The binder covered a surface of the HTH-type transcriptional repressor yvoA from Nocardiaceae made up of several helical segments, the loops beside them and a short stretch of strand. It was a 63-residue minibinder that met this surface with two helices and their connecting loop. All structures and all effects of sequence changes were computed predictions, not measurements.

Target sequence: MIDFRIDRRSGIPTYVQLVVQVKQALRLGDLQVGDRLPTAKDVVGALAINPNTVLKAYKELERDGLVAPRPGLGTFVTKSLAKPGMAENSALRAELSRWMRDAVAAGLERTDIEALVDMELEREFVKSDSSEIEGETS

Starting binder sequence: SDEELEQLEFNYDEYLFLYKGHKKVLENGVDDENSEEDVKANYEFAKRMYKYYKKKIEEYLAQ

In silico complex, binder last:
Amino acid sequence: MIDFRIDRRSGIPTYVQLVVQVKQALRLGDLQVGDRLPTAKDVVGALAINPNTVLKAYKELERDGLVAPRPGLGTFVTKSLAKPGMAENSALRAELSRWMRDAVAAGLERTDIEALVDMELEREFVKSDSSEIEGETS
Amino acid sequence: SDEELEQLEFNYDEYLFLYKGHKKVLENGVDDENSEEDVKANYEFAKRMYKYYKKKIEEYLAQ
Repeated sequence: MIDFRIDRRSGIPTYVQLVVQVKQALRLGDLQVGDRLPTAKDVVGALAINPNTVLKAYKELERDGLVAPRPGLGTFVTKSLAKPGMAENSALRAELSRWMRDAVAAGLERTDIEALVDMELEREFVKSDSSEIEGETS
Repeated sequence: SDEELEQLEFNYDEYLFLYKGHKKVLENGVDDENSEEDVKANYEFAKRMYKYYKKKIEEYLAQ
């Protein structure tokens, strides 16, 4: 069962934060096809948010083709976003975990690591965009 | 069957919760992330649905 969190200081709409967390769980394989999402009651109980916000998030996920309601049973995942390199036991994840442990041991804090990751993402994707397709983003 | 009743009860509980939650939001004021029109529509829908499932449970238990 996914465990939602919200950041009330982020300026990001609450329903967007819920949608992003479900999509991230789908990419990481923490949610798989056939898994059930928490009910609106569960989410409201955990986060003390407007029940309509939960419904809005789940409707967005349904519109994206990622979940579907099953009457009497709840809302279920219908599509995975996971790729082979995202599997928990993948070489890519093992390399990242090792790097992360080394970075923390070297004294890097969360914001230091975020800055490095942002730099590397820009380097890789700007280079790709500039060589083939301008203005295309994901 | 027991599965049929469980599904009816699940729907009843969920819509009753939504009805009460939407009602409280309408009484206290809708926040800026939500539209009053949407909350009102979902309130009315949840109201109809919890009553529908309540009746279905009563009919099932009366068999």

In the starting model, binder helix 1 ran from target G72 and L73, past T39 and K41, to N50 and P51. The binder's loop reached target P13 and T14, and both helices and the loop converged on target N52. Each variant was made from and compared with the baseline, the best design up to that point.

As a result of F17E/H22S, predicted affinity fell sharply. Binder F17 had rested against target K41 and V44, and binder H22 against target P51 and N52. The variant could not be placed reliably. Loss of ring packing was a plausible cause, although neither substitution was tested alone.

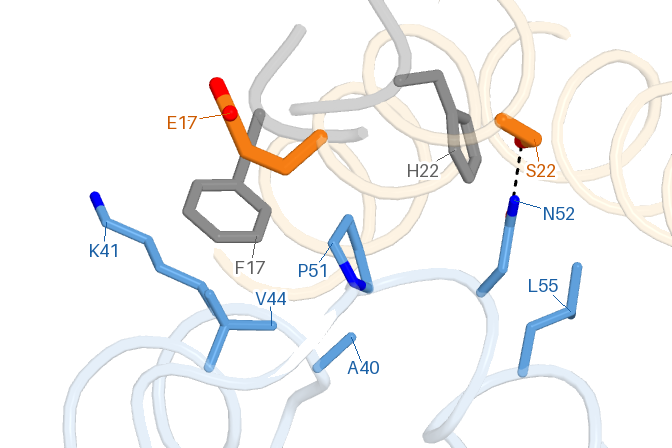
F17E/H22S near target K41, V44, P51 and N52, with old side chains in gray, new ones in orange and target residues in blue. Throughout, dashed lines are the polar contacts of just the one model drawn; the text follows the consensus of the predictions, so the two can differ.

Given F10I/N42I, the variant was expected to fall far short of the baseline in binding. Binder F10 had covered target T39, G72, L73 and G74, while N42 in binder helix 2 had hydrogen-bonded to target N52. No dependable complex emerged, but isoleucine offers neither a broad ring nor a polar amide.

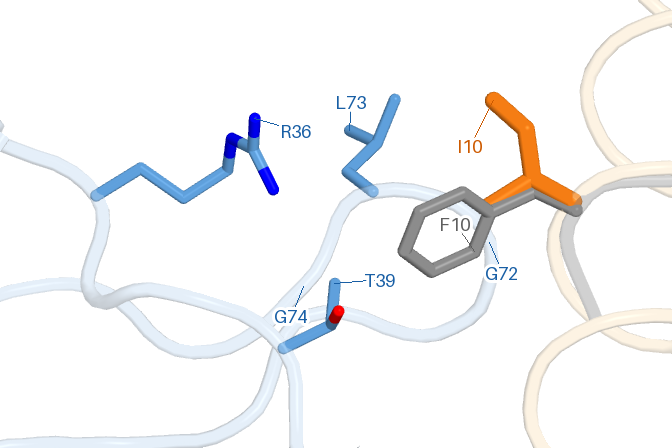
F10I, overlaid on the baseline pose, beside target T39, G72, L73 and G74.

After N34D, the binder showed a loss in computed affinity. N34, in the binder's loop, had formed hydrogen bonds with target N52 and T53. The new contacts were uncertain, but aspartate keeps the shape of asparagine while trading its hydrogen-bond donor for a charge, which suggested that the neutral amide mattered.

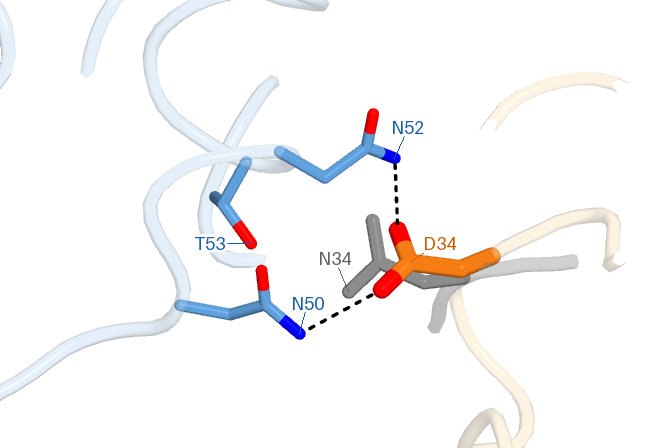
N34D beside target N50, N52 and T53.

E33R/D38N was predicted to render the binder much less potent at binding the target. Binder E33 had lain against target P13 and hydrogen-bonded to the side chain and backbone of T14, whereas binder D38 only grazed target N52. Arginine cannot replace glutamate as an acceptor, but the binding mode was unresolved and D38N may also have contributed.

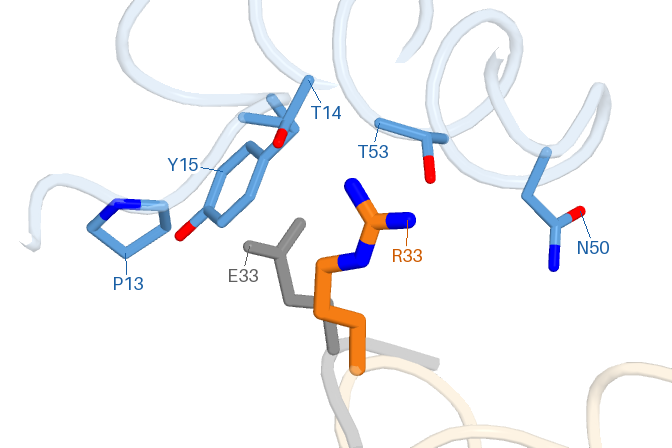
E33R, overlaid on the baseline pose, near target P13, T14 and Y15.

With N34T, modelled affinity decreased, and no clear placement was found. Threonine can form hydrogen bonds, but its short, branched side chain may have been unable to span target N52 and T53 as the binder's asparagine had.

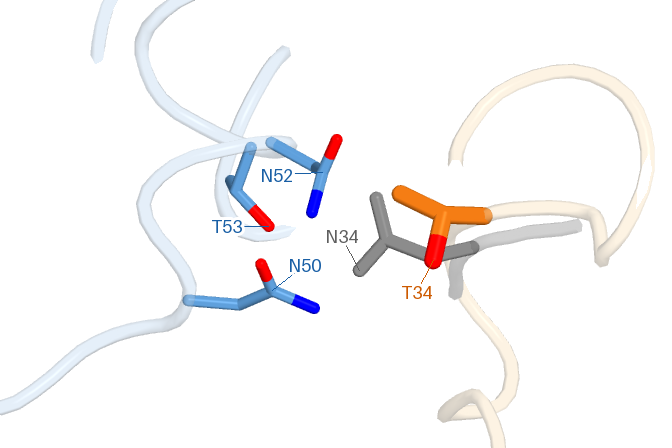
N34T beside target N50, N52 and T53.

Given D38T, the variant was expected to bind less well than the baseline. D38, in binder helix 2, had made only marginal contact with target N52, and the variant's own geometry was uncertain. The contacts did not explain this loss.

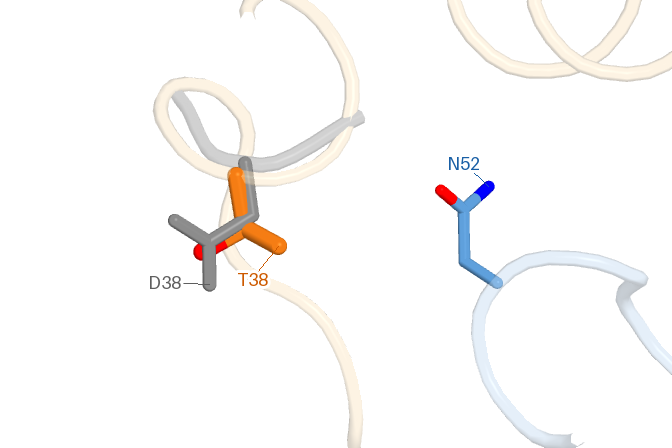
D38T next to target N52.

After E14L/N34D, the binder showed a large loss in predicted affinity. Binder E14 had hydrogen-bonded to the backbone of target A40, which a leucine side chain cannot do, and the amide facing target N52 and T53 was again removed. No reliable complex was obtained, but the drop exceeded that of N34D alone, pointing to an added cost from E14L.

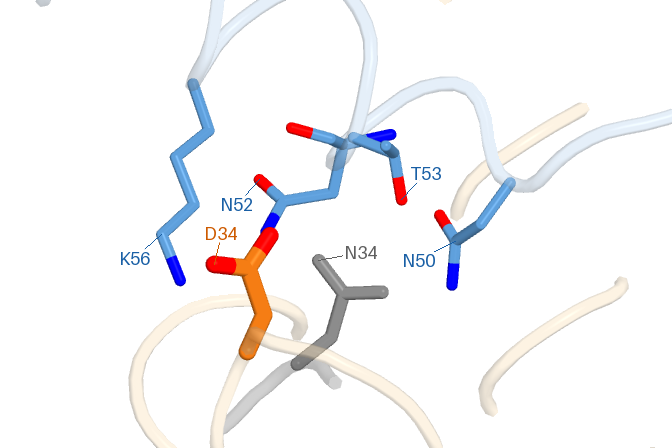
N34D, overlaid on the baseline pose, among target N50, N52, T53 and K56.

F10V/E14D was predicted to make binding much weaker. Valine would fill less of the patch around target T39 and L73 than binder F10 had, and aspartate, although still acidic, might not reach the target A40 backbone. Both explanations remained tentative, since the substitutions came together and the variant had no well-defined position.

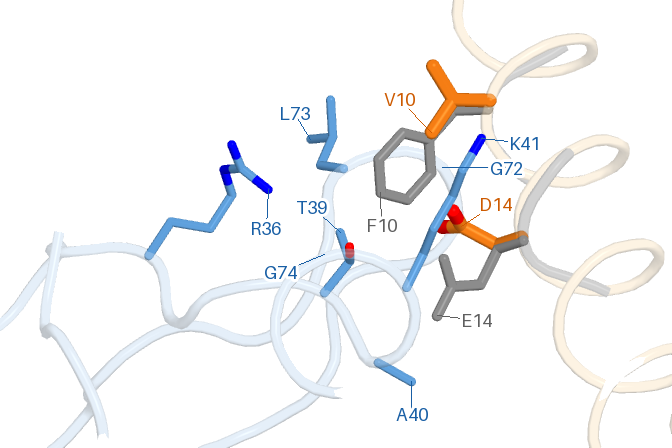
F10V/E14D, overlaid on the baseline pose, near target T39, A40, G72 and L73.

As a result of E14K, computed affinity dropped steeply. Lysine removed the acceptor that had met the target A40 backbone and would bring a positive charge close to target K41. Either effect could have contributed, though the new contacts could not be determined.

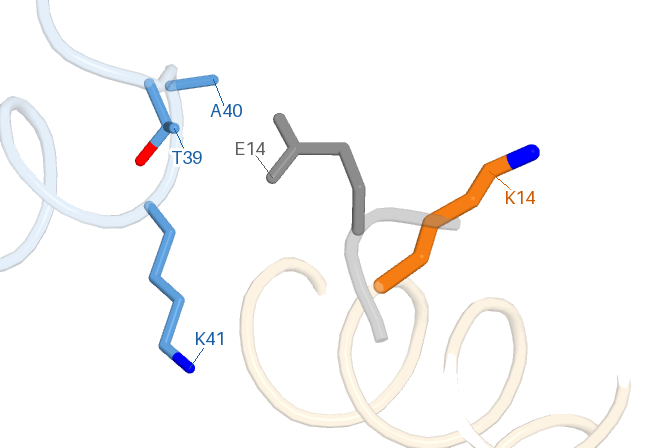
E14K beside target T39, A40 and K41.

Given D13E/N42V, the variant was expected to bind far more weakly than the baseline. Binder D13 had formed a salt bridge with target K41, and binder N42 a hydrogen bond with target N52. Glutamate kept the charge at a longer reach, whereas valine gave up side-chain hydrogen bonding. No trustworthy structure resulted, and the two effects were not separated.

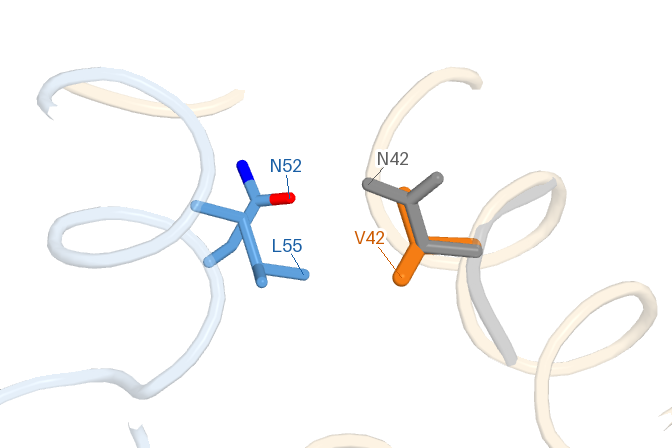
N42V, overlaid on the baseline pose, near target N52 and L55.

After V25Q/N34H, modelled affinity lay far below the baseline. Binder V25 had leaned on target N50, close to where binder N34 engaged target N52 and T53. Larger side chains may have crowded this region, although the prediction did not settle on an arrangement.

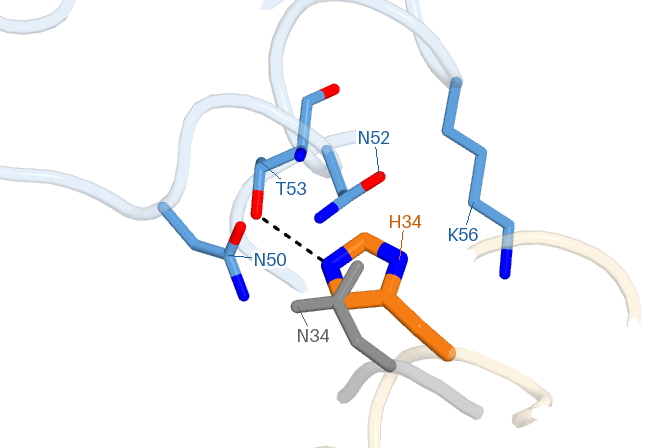
N34H among target N50, N52, T53 and K56.

Q7T/L18I was predicted to leave the binder much less able to bind the target. Binder Q7 had contacted target G72 and L73, and binder L18 had met target L55. Both replacements branch next to the backbone, which could have disturbed helix 1 or its packing, but the placement was unreliable and neither could be singled out.

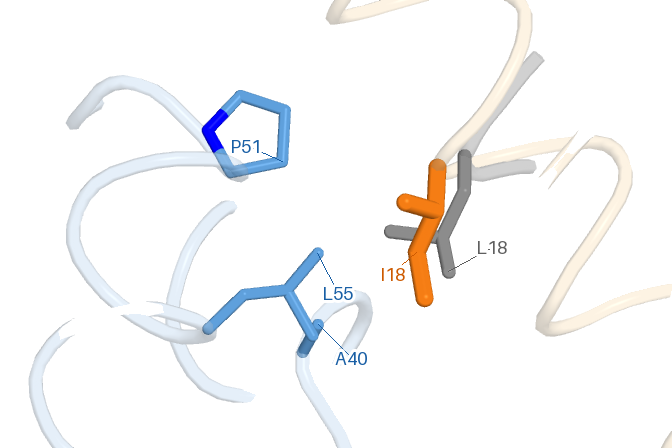
L18I near target A40, P51 and L55.

As a result of E33R/N34L, predicted affinity decreased greatly. These neighbors in the binder's loop had supplied side-chain hydrogen bonds to target T14, N52 and T53. A reversed charge beside a nonpolar group probably could not sustain that network, and no credible binding mode was found.

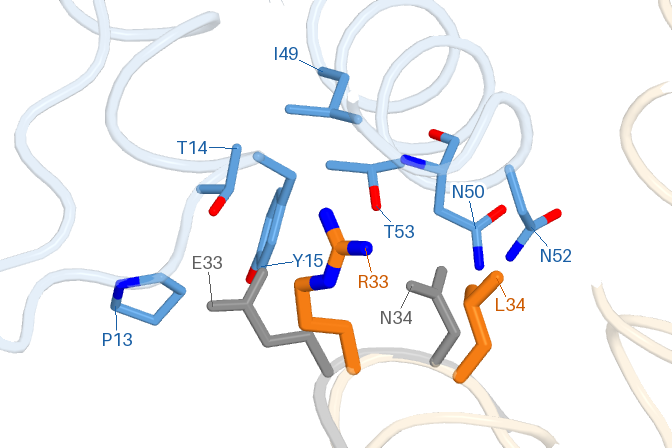
E33R/N34L, overlaid on the baseline pose, near target P13, T14, N52 and T53.

Given E14L alone, the variant was expected to trail the baseline in binding by a wide margin. Its contacts were uncertain, but the result showed that leucine was costly even with binder N34 intact, consistent with a need for a polar partner near target T39 and A40.

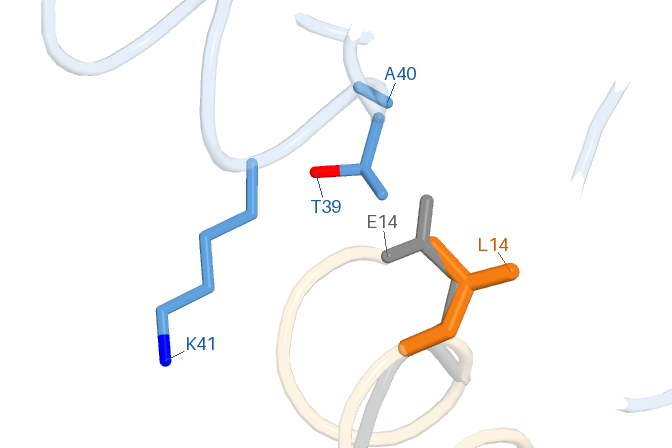
E14L, overlaid on the baseline pose, beside target T39, A40 and K41.

After Q7H, the binder showed approximate parity with the baseline in predicted affinity. Binder H7 no longer touched target L73 but stayed against G72 and hydrogen-bonded to its backbone. Binder N11, E14 and N42 gained packing with target G72, T39 and L55, respectively, while binder F10 lost target G72 and binder E14 lost its bond to target A40. These changes apparently cancelled out, and the substitution was not kept.

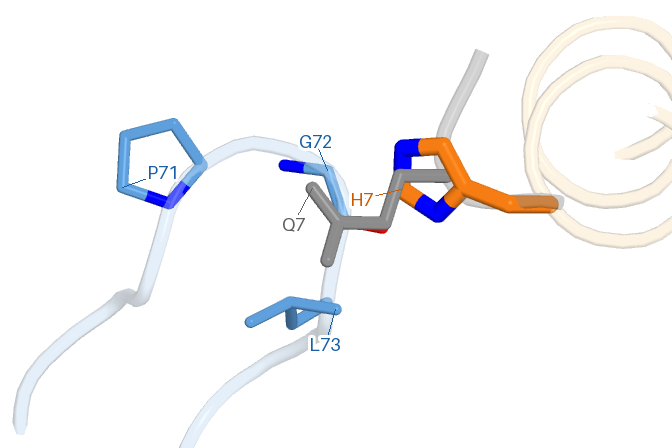
Q7H beside target P71, G72 and L73.

G21F/N34H was predicted to render the binder far less potent at binding, so the starting design remained the baseline. G21, in binder helix 1, had just brushed target P51, and a phenyl ring may not have fitted there. Histidine again replaced the amide that had bonded to target N52 and T53. The complex was poorly defined, and the loss could not be assigned to either substitution.

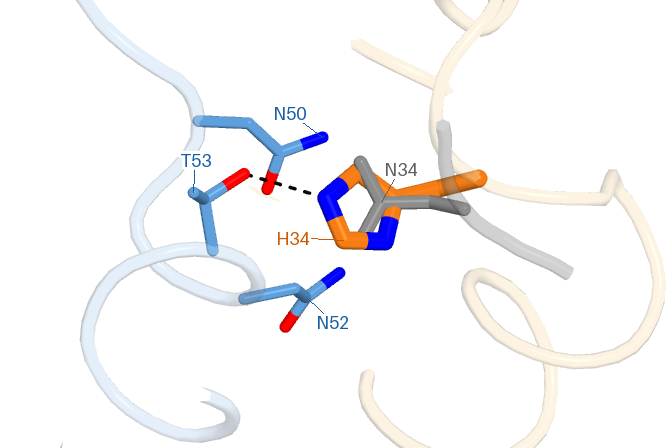
N34H beside target N50, N52 and T53.

As a result of Q7L/E14Q, predicted affinity increased, and this variant became the baseline. Binder L7 contacted target L73 but not G72. Binder Q14 exchanged the bond to the target A40 backbone for one to T39 and lay against T39 and K41. Elsewhere, binder N11 and N42 gained packing with target G72 and L55, respectively, and binder F10 lost target G72. The leucine pairing may have helped, and glutamine preserved length and polarity, but neither substitution could be credited alone.

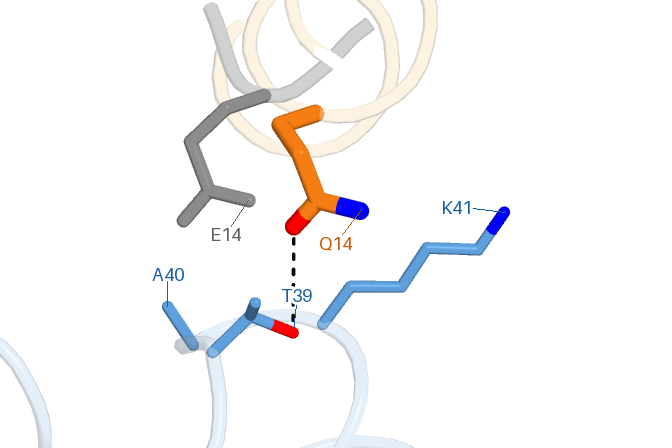
E14Q beside target T39, A40 and K41.

Given N11D, the variant was expected to surpass the baseline in binding, and it was carried forward. Binder D11, in helix 1, kept the asparagine's hydrogen bond to the target G72 backbone but gave up its packing there. Binder L7 gained contact with target G72, and binder F10 with target G72 and L73. A carboxylate is a stronger acceptor than an amide and may have helped seat the helix against this part of the target.

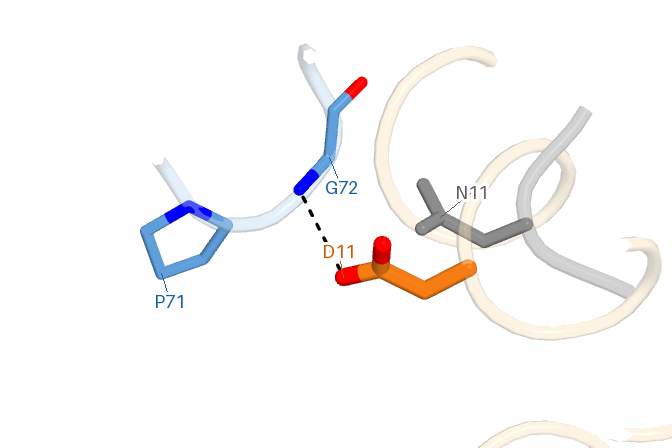
N11D beside target P71 and G72.

After L7M/Q14E, the binder showed a gain in computed affinity and replaced the baseline. Binder M7 rested on target G72 and L73, as the leucine had. Restoring binder E14 traded the hydrogen bond to target T39 for one to the A40 backbone while keeping the packing against T39. Flexible methionine may have fitted more closely, or the negative charge may have suited nearby target K41, but these effects were not isolated.

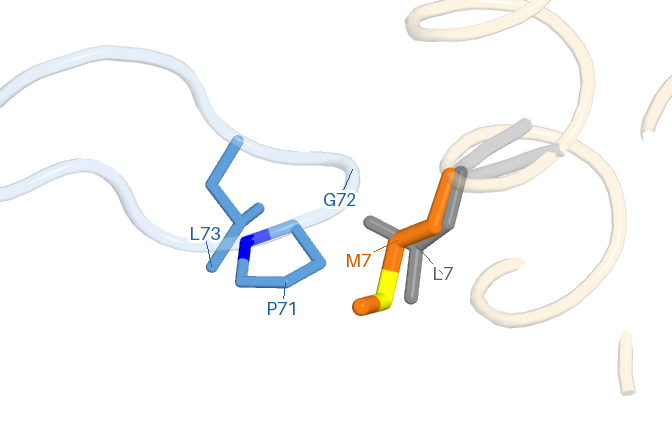
L7M beside target P71, G72 and L73.

This variant was the best overall. It differed from the starting design only by Q7M/N11D, yet was predicted to bind far better, with a confidently modelled interface.

Final binder sequence: SDEELEMLEFDYDEYLFLYKGHKKVLENGVDDENSEEDVKANYEFAKRMYKYYKKKIEEYLAQ

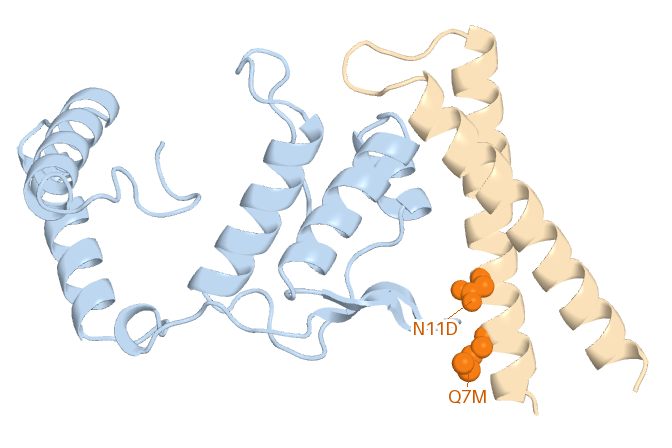
The final complex, with the target in pale blue, the binder in pale orange and the Q7M/N11D side chains as orange spheres.

Along binder helix 1, the predictions favored a nonpolar side chain at position 7 and a ring at 10 against target G72 and L73, aspartate at 11 for the G72 backbone, and glutamate or glutamine at 14 beside target T39 and A40. The best design also kept the salt bridge from binder D13 to target K41 and the packing of binder F17, L18, H22 and V25, although these positions, like 10, 33 and 42, were changed only in pairs. In the loop and helix 2, the favored binder residues were polar: E33 facing target T14, and N34, D38 and N42 around target N52. The predictions disfavored leucine or lysine at binder position 14, threonine at 38 and every variant that replaced N34.